The starting design is a 66-residue minibinder whose two helices lie against the Holliday junction resolvase RecU from Lachnospiraceae.

Target: MLNSETEPGSAFSEKKEGDIMDYSYNNCANRAQGQYFEEIIARSLEYYLEKGWASIEKTPEPMKTIKNNGDGTFQAVFTKKAQPDYKGVLSGGQAIIFEAKYTEKDRIYQNVVTKEQETYLERYASLNARCFIMVCLQGSGFYRVPWTVWKGMKEAFGHKYMTRINLEHYKVPRKSIVHLLDGLELFDCS

Starting binder: RSNKEYIERKLKKIEEHEKKAEELIKKLKKSKDSKEKDLLIFQIILAINLIQDDLELVEEFWKEEQ

Folding the sequences together gives this model.
Amino acid sequence: MLNSETEPGSAFSEKKEGDIMDYSYNNCANRAQGQYFEEIIARSLEYYLEKGWASIEKTPEPMKTIKNNGDGTFQAVFTKKAQPDYKGVLSGGQAIIFEAKYTEKDRIYQNVVTKEQETYLERYASLNARCFIMVCLQGSGFYRVPWTVWKGMKEAFGHKYMTRINLEHYKVPRKSIVHLLDGLELFDCS
Amino acid sequence: RSNKEYIERKLKKIEEHEKKAEELIKKLKKSKDSKEKDLLIFQIILAINLIQDDLELVEEFWKEEQ
């Protein structure tokens, strides 16, 4: 029973005269937040590394040259390999793999994780790696969604997306960093 | 141990963001386009937010040295 088209009370919150200004500011904010989303994740991972709690790195995206034009120019395509955005090791030795997704929409769709990425996440999960999707939702916050929850999204929530209400249980704090490891066991600091 | 090196790196990041904000402010002063102004203002806000985040981390690691 996950019908969440709108909350009844908030549906009566009409637009103000300043709607255009508010929407323009929010669009600029979301674009800029998306532009620095990777930096926020990177600085959070740097923090965990400095504390000795995890070593996690971003996976580079490869490009493939498909034709050499012979005049110093090339035709190339991005090869979207099925790799998670980030992978590494937690203190204690457990592998960790996650994708980081940002959206300006009011929900995040399951298909932002490609079939290739799903296969890779499944392989790591079968080896007991910690697997999740790290979501930043427009103006709301940061959410760590376990891979098992993400892949079972339709059964759990009734549709192939998650709204802010669906995501709320998975929210992680954002202060100086995104606390994306909160609630994970980081034992054996020997 | 490495807290002093970490703090040093963060102070350098703060300087980088300060320079970025200064450059954006110069562009804002010259801008005649309302859309460009909106984007520049928001980019300045983001640079300031990153400076604040880095300062909070500097403070945390400095207190741990005590």

The binder's second helix provides most of the interface. Its Phe42, Leu46 and Leu50 follow the target's helical surface from Ala29 to Glu39, while its Leu57 and Phe61 meet target Tyr47. Binder Asp53 and Asp54 pair with target Arg43, and the first helix offers Arg9 and Lys10 to target Glu46. All structures and binding changes here are computed, and none has been checked by measurement.

## Variant 1: position 61

Phe61→Ile is predicted to reduce binding sharply. Binder Phe61 rests against target Tyr47, Glu50 and Lys51, whereas the variant cannot be placed reliably on the target. Isoleucine is still hydrophobic, so the ring's breadth and reach probably matter.

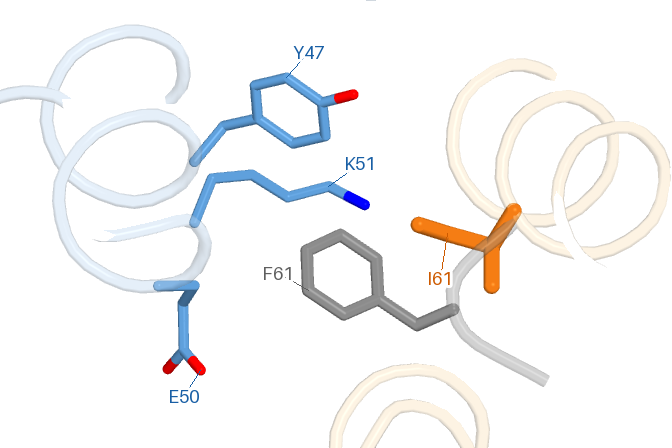
Phe61→Ile beside target Tyr47, Glu50 and Lys51, with the old side chain gray, the new one orange and target residues blue. These views use one predicted model apiece and draw its polar contacts as dashes; only those that persist from model to model count as bonds in the text.

## Variant 2: positions 46, 54 and 57

Between the running best and the variant with Leu46→Met, Asp54→Ser and Leu57→Thr, the running best is by far the better predicted binder. Originally, binder Leu46 touches target Ala32 and Tyr36, binder Asp54 pairs with target Arg43, and binder Leu57 covers target Tyr47, Ser176 and Ile177. The variant has no dependable pose, so the cause is uncertain.

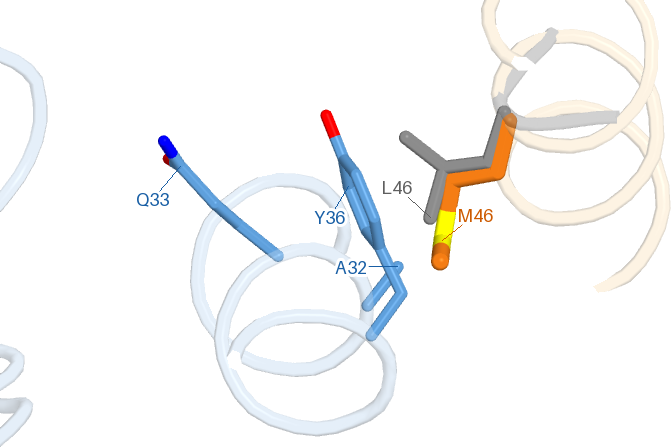
Leu46→Met near target Ala32, Gln33 and Tyr36, with the variant overlaid on the earlier pose.

## Variant 3: position 42

Given Phe42→Leu, the variant is expected to surpass the running best. The side chain keeps target Ala29 and trades Ala32 for Gln33, while binder Asn49 gains contact with target Tyr36. Leucine may fit this alanine-lined surface more comfortably than a rigid ring. The mutation is carried forward.

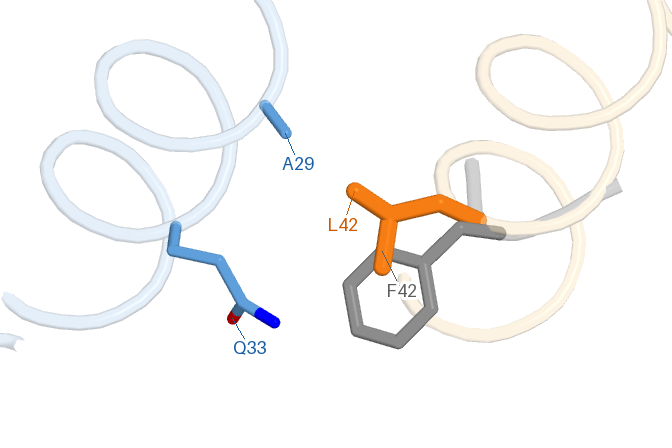
Phe42→Leu near target Ala29 and Gln33, with the old binder overlaid on the new pose.

## Variant 4: positions 39, 42 and 60

If the binder takes on Leu39→Ile, Leu42→Met and Glu60→Thr, its modelled engagement is severely impaired. Binder Met42 keeps leucine's partners, but Ile39 loses target Ala29. Binder Thr60 gives up glutamate's hydrogen bond to target Tyr47 and salt bridge to Lys51, plausibly because it is short and uncharged. Either loss could contribute.

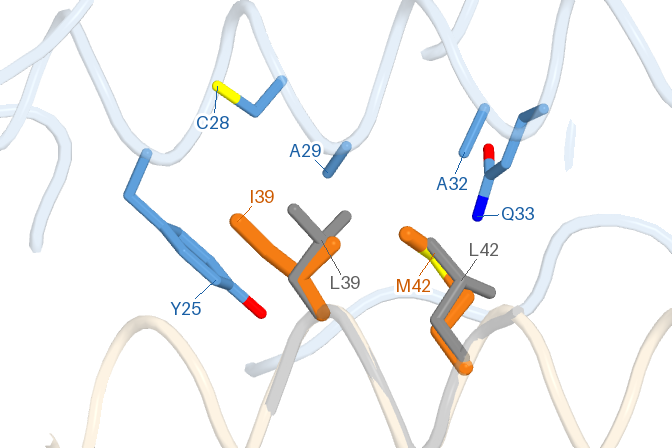
Leu42→Met and Leu39→Ile near target Tyr25, Cys28, Ala29 and Gln33, with the old binder overlaid on the new pose.

## Variant 5: positions 1, 38 and 46

For Arg1→Ala, Asp38→Ile and Leu46→Val, the prediction is weaker binding. Binder Arg1 only grazed target Glu50, and position 38 moves from target Tyr25 to Cys28. Binder Val46 still meets target Ala32 and Tyr36, though a shorter side chain may cover them less well. Binder Leu39 also slips off target Tyr25, leaving several possible causes.

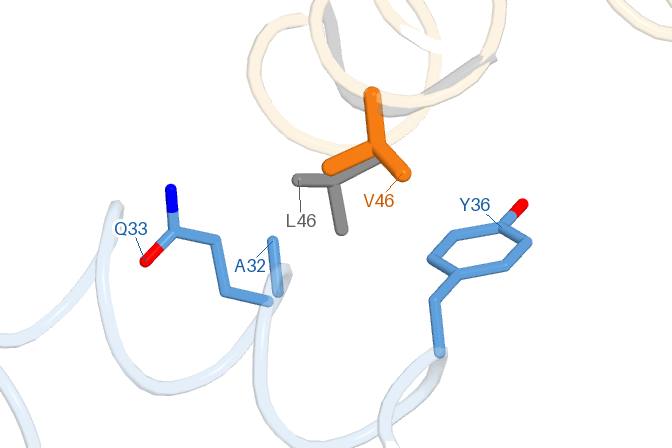
Leu46→Val near target Ala32, Gln33 and Tyr36, with the old binder overlaid on the new pose.

## Variant 6: positions 38, 46 and 56

Comparing the running best with the Asp38→Ile, Leu46→Tyr and Glu56→Ala variant, the prediction favors neither. Binder Tyr46 adds target Gln33 to leucine's contacts, but Ile38 only brushes target Tyr25 and Ala56 cannot hydrogen-bond to target Ser176 as glutamate did. Gains and losses may cancel, and the running best stays.

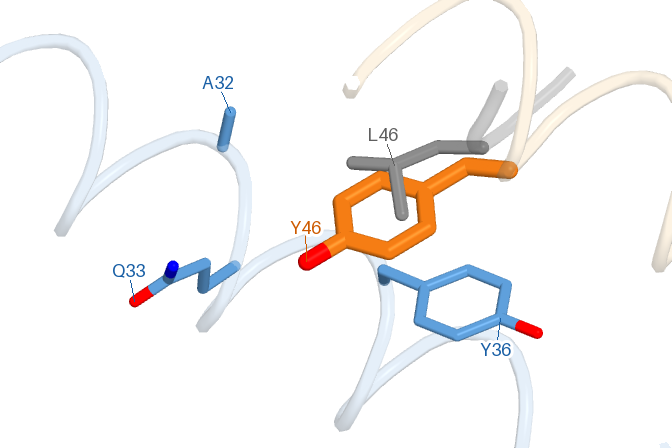
Leu46→Tyr beside target Ala32, Gln33 and Tyr36.

## Variant 7: positions 42, 50 and 64

With Leu42→Thr, Leu50→Ala and Glu64→Arg, the variant is expected to fall far short of the running best. Binder Thr42 leaves target Ala29 and Gln33, while Ala50 loses target Tyr36 and hardly reaches Glu39 or Arg43. Binder Arg64 replaces a salt bridge to target Lys51 with neighboring positive charges. Lost packing and repulsion probably add up.

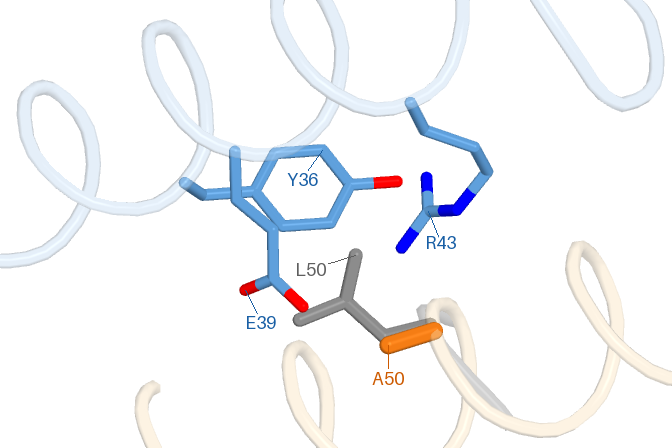
Leu50→Ala beside target Tyr36, Glu39 and Arg43.

## Variant 8: position 56

With Glu56→Trp, the binder's engagement is predicted to suffer. Glutamate hydrogen-bonds to Ser176 in a target loop, whereas tryptophan lies against that serine and Lys175. Added bulk apparently fails to make up for a polar partner here.

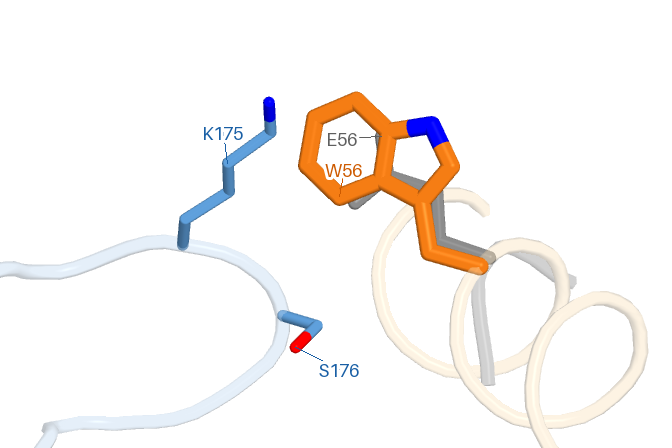
Glu56→Trp beside target Lys175 and Ser176.

## Variant 9: positions 6, 13 and 39

Tyr6→Phe, Lys13→Arg and Leu39→Asp are predicted to weaken binding greatly. Binder Phe6 adds target Glu46 to its Glu50 contact, and Arg13 makes a new salt bridge with target Glu39. However, binder Asp39 abandons target Tyr25, Cys28 and Ala29, and the pose shifts. A charge facing that nonpolar patch is the likeliest cause, though it is not tested alone.

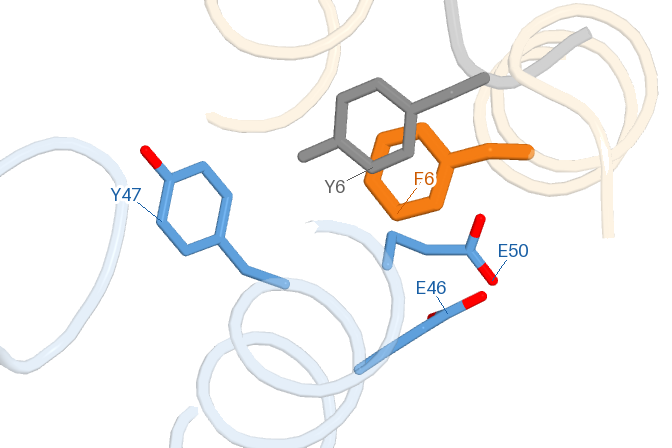
Tyr6→Phe beside target Glu46, Tyr47 and Glu50.

## Variant 10: position 61

Set against the Phe61→Ser variant, the running best is much the stronger predicted binder. Serine keeps none of the ring's contacts with target Tyr47, Glu50 and Lys51. Together with the isoleucine result, this suggests that the site needs a broad aromatic face.

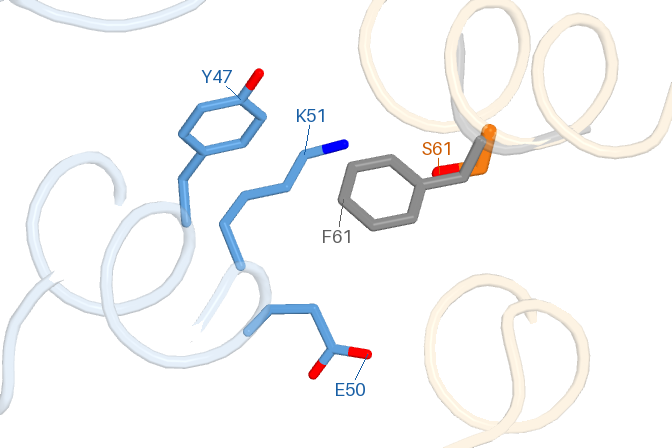
Phe61→Ser beside target Tyr47, Glu50 and Lys51.

## Variant 11: position 33

Given Asp33→Arg, the variant is expected to bind better than the running best. In the binder's loop, aspartate has no lasting target contact. Arginine reaches target Met21 and forms a salt bridge with Asp22, replacing the one from binder Lys35, which now lies against target Tyr25. Length and positive charge both seem to suit this acidic edge, and the mutation is kept.

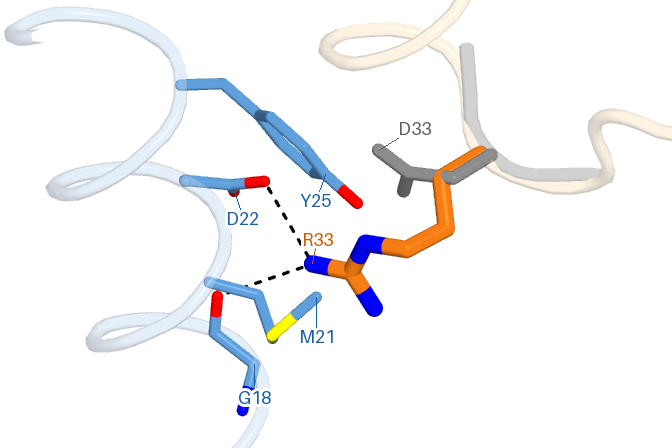
Asp33→Arg near target Met21, Asp22 and Tyr25, with the old binder overlaid on the new pose.

## Variant 12: positions 39, 42 and 49

If the binder adopts Leu39→Ile, Leu42→Gln and Asn49→Leu, its engagement will likely be badly impaired. Binder Ile39 loses the target's Tyr25 patch, and Gln42 leaves target Ala29 to skim Arg31, Ala32 and Gln35. Position 49 moves from target Tyr36 to Gln33, and binder Arg33 lets go of target Met21. This whole end appears to loosen.

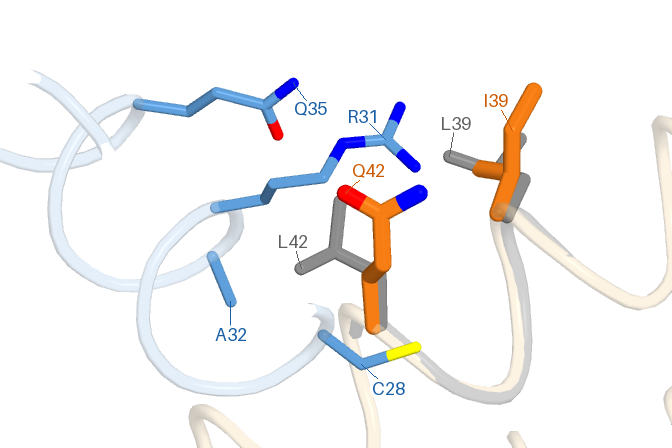
Leu42→Gln and Leu39→Ile near target Cys28, Arg31, Ala32 and Gln35, with the old binder overlaid on the new pose.

## Variant 13: positions 10, 35 and 57

The prediction for Lys10→Arg, Lys35→Asn and Leu57→Met is a large drop in binding. Binder Arg10 still pairs with target Glu46, and Met57 still meets target Tyr47, Ser176 and Ile177. Binder Asn35 keeps target Tyr25 but loses Asp22. These modest contact changes do not explain so large an effect.

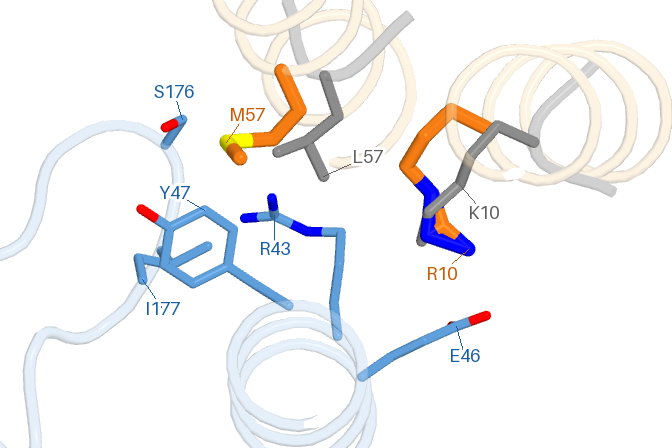
Leu57→Met and Lys10→Arg among target Arg43, Glu46, Tyr47, Ser176 and Ile177.

## Variant 14: positions 33, 50 and 61

Of the running best and the variant with Arg33→Asp, Leu50→Asn and Phe61→Pro, the former is predicted to bind far better. Binder Asp33 surrenders target Met21 and Asp22. Binder Pro61, a poor helix former, loses the target's Tyr47 site. Earlier single mutations implicate both changes, which obscures the effect of Asn50, still touching target Tyr36 and hydrogen-bonding to Arg43.

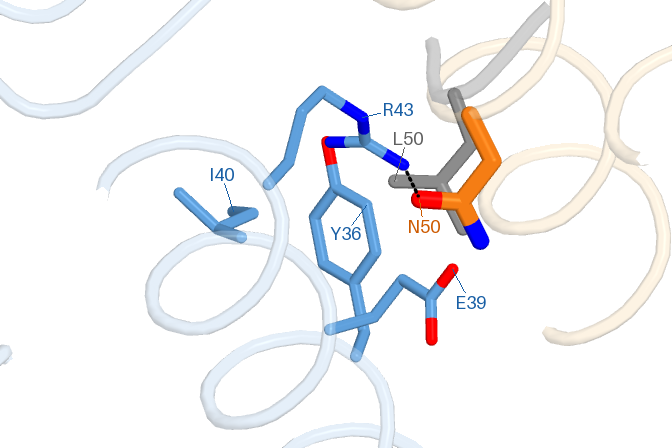
Leu50→Asn beside target Tyr36, Glu39, Ile40 and Arg43.

## Variant 15: positions 39, 46 and 49

With Leu39→Ala, Leu46→Asp and Asn49→Gly, the variant is expected to trail the running best by a wide margin. Binder Ala39 loses the target's Tyr25 patch, Gly49 loses target Tyr36, and the pose moves. Binder Asp46 stays against target Ala32 and Tyr36, where its charge is probably costly to shield from water.

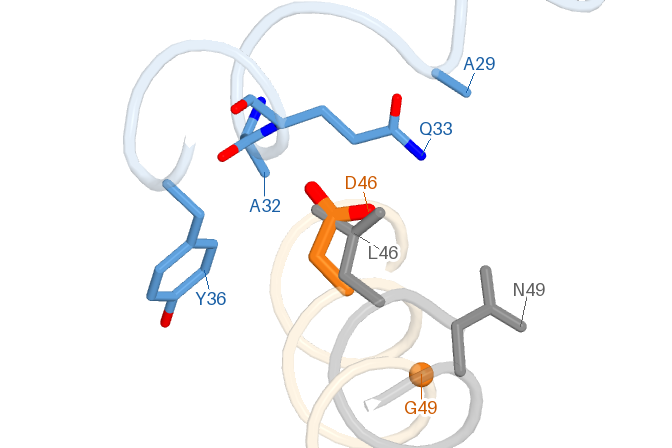
Leu46→Asp and Asn49→Gly beside target Ala29, Ala32, Gln33 and Tyr36.

## Variant 16: position 46

With Leu46→Phe, predicted engagement is essentially preserved. The ring keeps target Ala32 and Tyr36 and adds Gln33. Binder Asn49 now hydrogen-bonds to target Tyr36, while binder His17 loses its bond to target Arg43. There seems to be room for a ring without any clear reward, and the running best is unchanged.

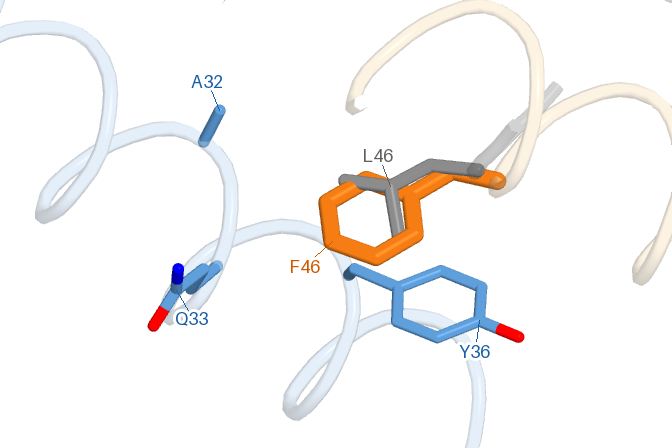
Leu46→Phe beside target Ala32, Gln33 and Tyr36.

## Variant 17: positions 46, 50 and 54

Leu46→Phe, Leu50→Asn and Asp54→Tyr are predicted to enhance binding. Binder Phe46 again adds target Gln33. Binder Asn50 gives up leucine's packing on target Glu39 and Arg43, but touches Tyr36 and hydrogen-bonds to Arg43. Binder Tyr54 exchanges a salt bridge for packing along that arginine and a hydrogen bond to target Glu39.

Since Phe46 alone makes little difference, the gain may come from the other two mutations or from the combination. All three are carried forward.

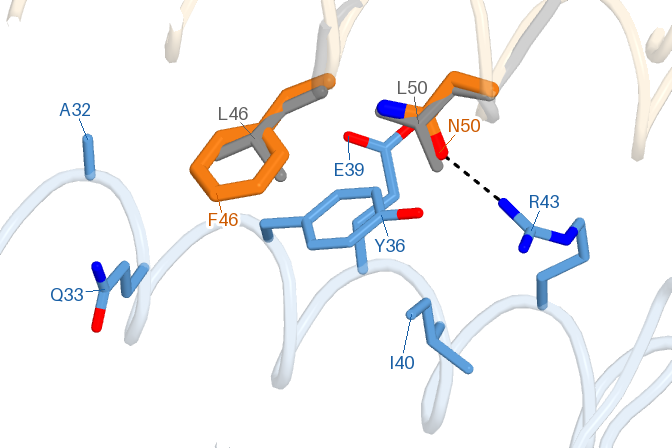
Leu50→Asn and Leu46→Phe beside target Ala32, Gln33, Tyr36, Glu39 and Arg43.

## Variant 18: positions 33, 53 and 61

Against the variant with Arg33→Ala, Asp53→Gln and Phe61→Asn, the running best is the better predicted binder by far. Binder Gln53 swaps salt bridges with target Arg43 and Arg174 for hydrogen bonds to them and to Tyr36. Binder Ala33 loses target Met21, and Asn61 loses target Tyr47, Glu50 and Lys51. Removing the ring could be enough, so glutamine's own effect is unresolved.

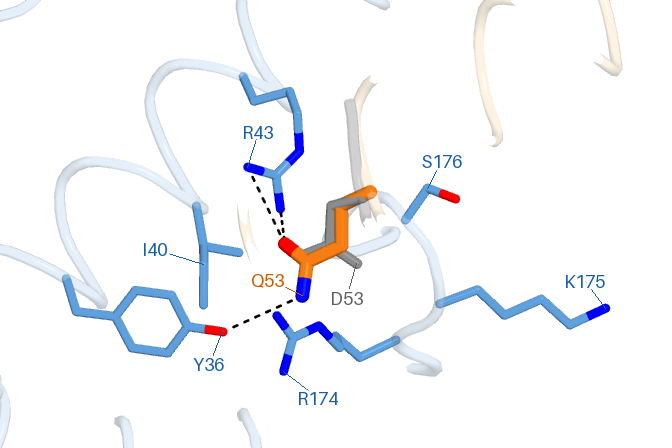
Asp53→Gln among target Tyr36, Arg43, Arg174 and Ser176.

## What the target asks of a binder

The best design overall is variant 17, carrying Asp33→Arg, Phe42→Leu, Leu46→Phe, Leu50→Asn and Asp54→Tyr. It has a confidently modelled interface and is predicted to bind far better than the start.

Final binder: RSNKEYIERKLKKIEEHEKKAEELIKKLKKSKRSKEKDLLILQIIFAINNIQDYLELVEEFWKEEQ

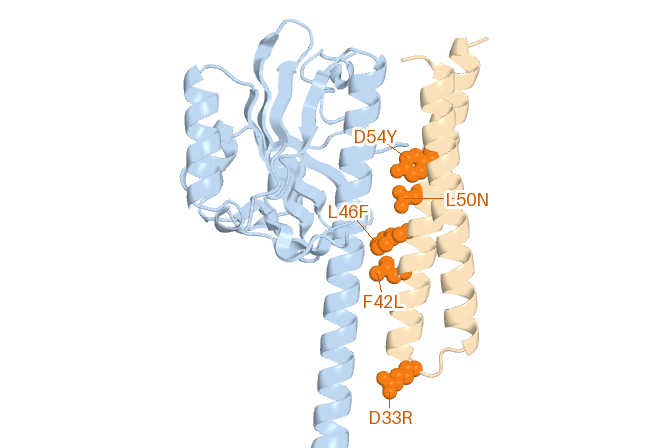
The final complex, with the target pale blue, the binder pale orange and side chains that differ from the start shown as orange spheres.

The predictions favor nonpolar packing toward both ends of the binder's second helix. Single mutations support Phe61 against target Tyr47, and leucine over phenylalanine at binder position 42, against target Ala29. They also favor Arg33 in the binder's loop, which retains its contact with target Met21 in the final model. Binder Leu39 and Leu57 appear worth keeping, though they change only alongside other mutations. Binder position 46 accepts leucine or phenylalanine.

In the middle, the favored design surrounds target Arg43 with binder Asn50, Asp53 and Tyr54, combining hydrogen bonding, opposite charge and aromatic packing. At the edges, it offers Arg9 and Lys10 to target Glu46, and Glu60 and Glu64 to target Lys51.

The predictions argue most directly against losing the binder's ring at 61 or placing tryptophan at 56. With less certainty, they discourage small or charged side chains at binder positions 39 and 46, polar ones at 42, and a positive charge facing target Lys51.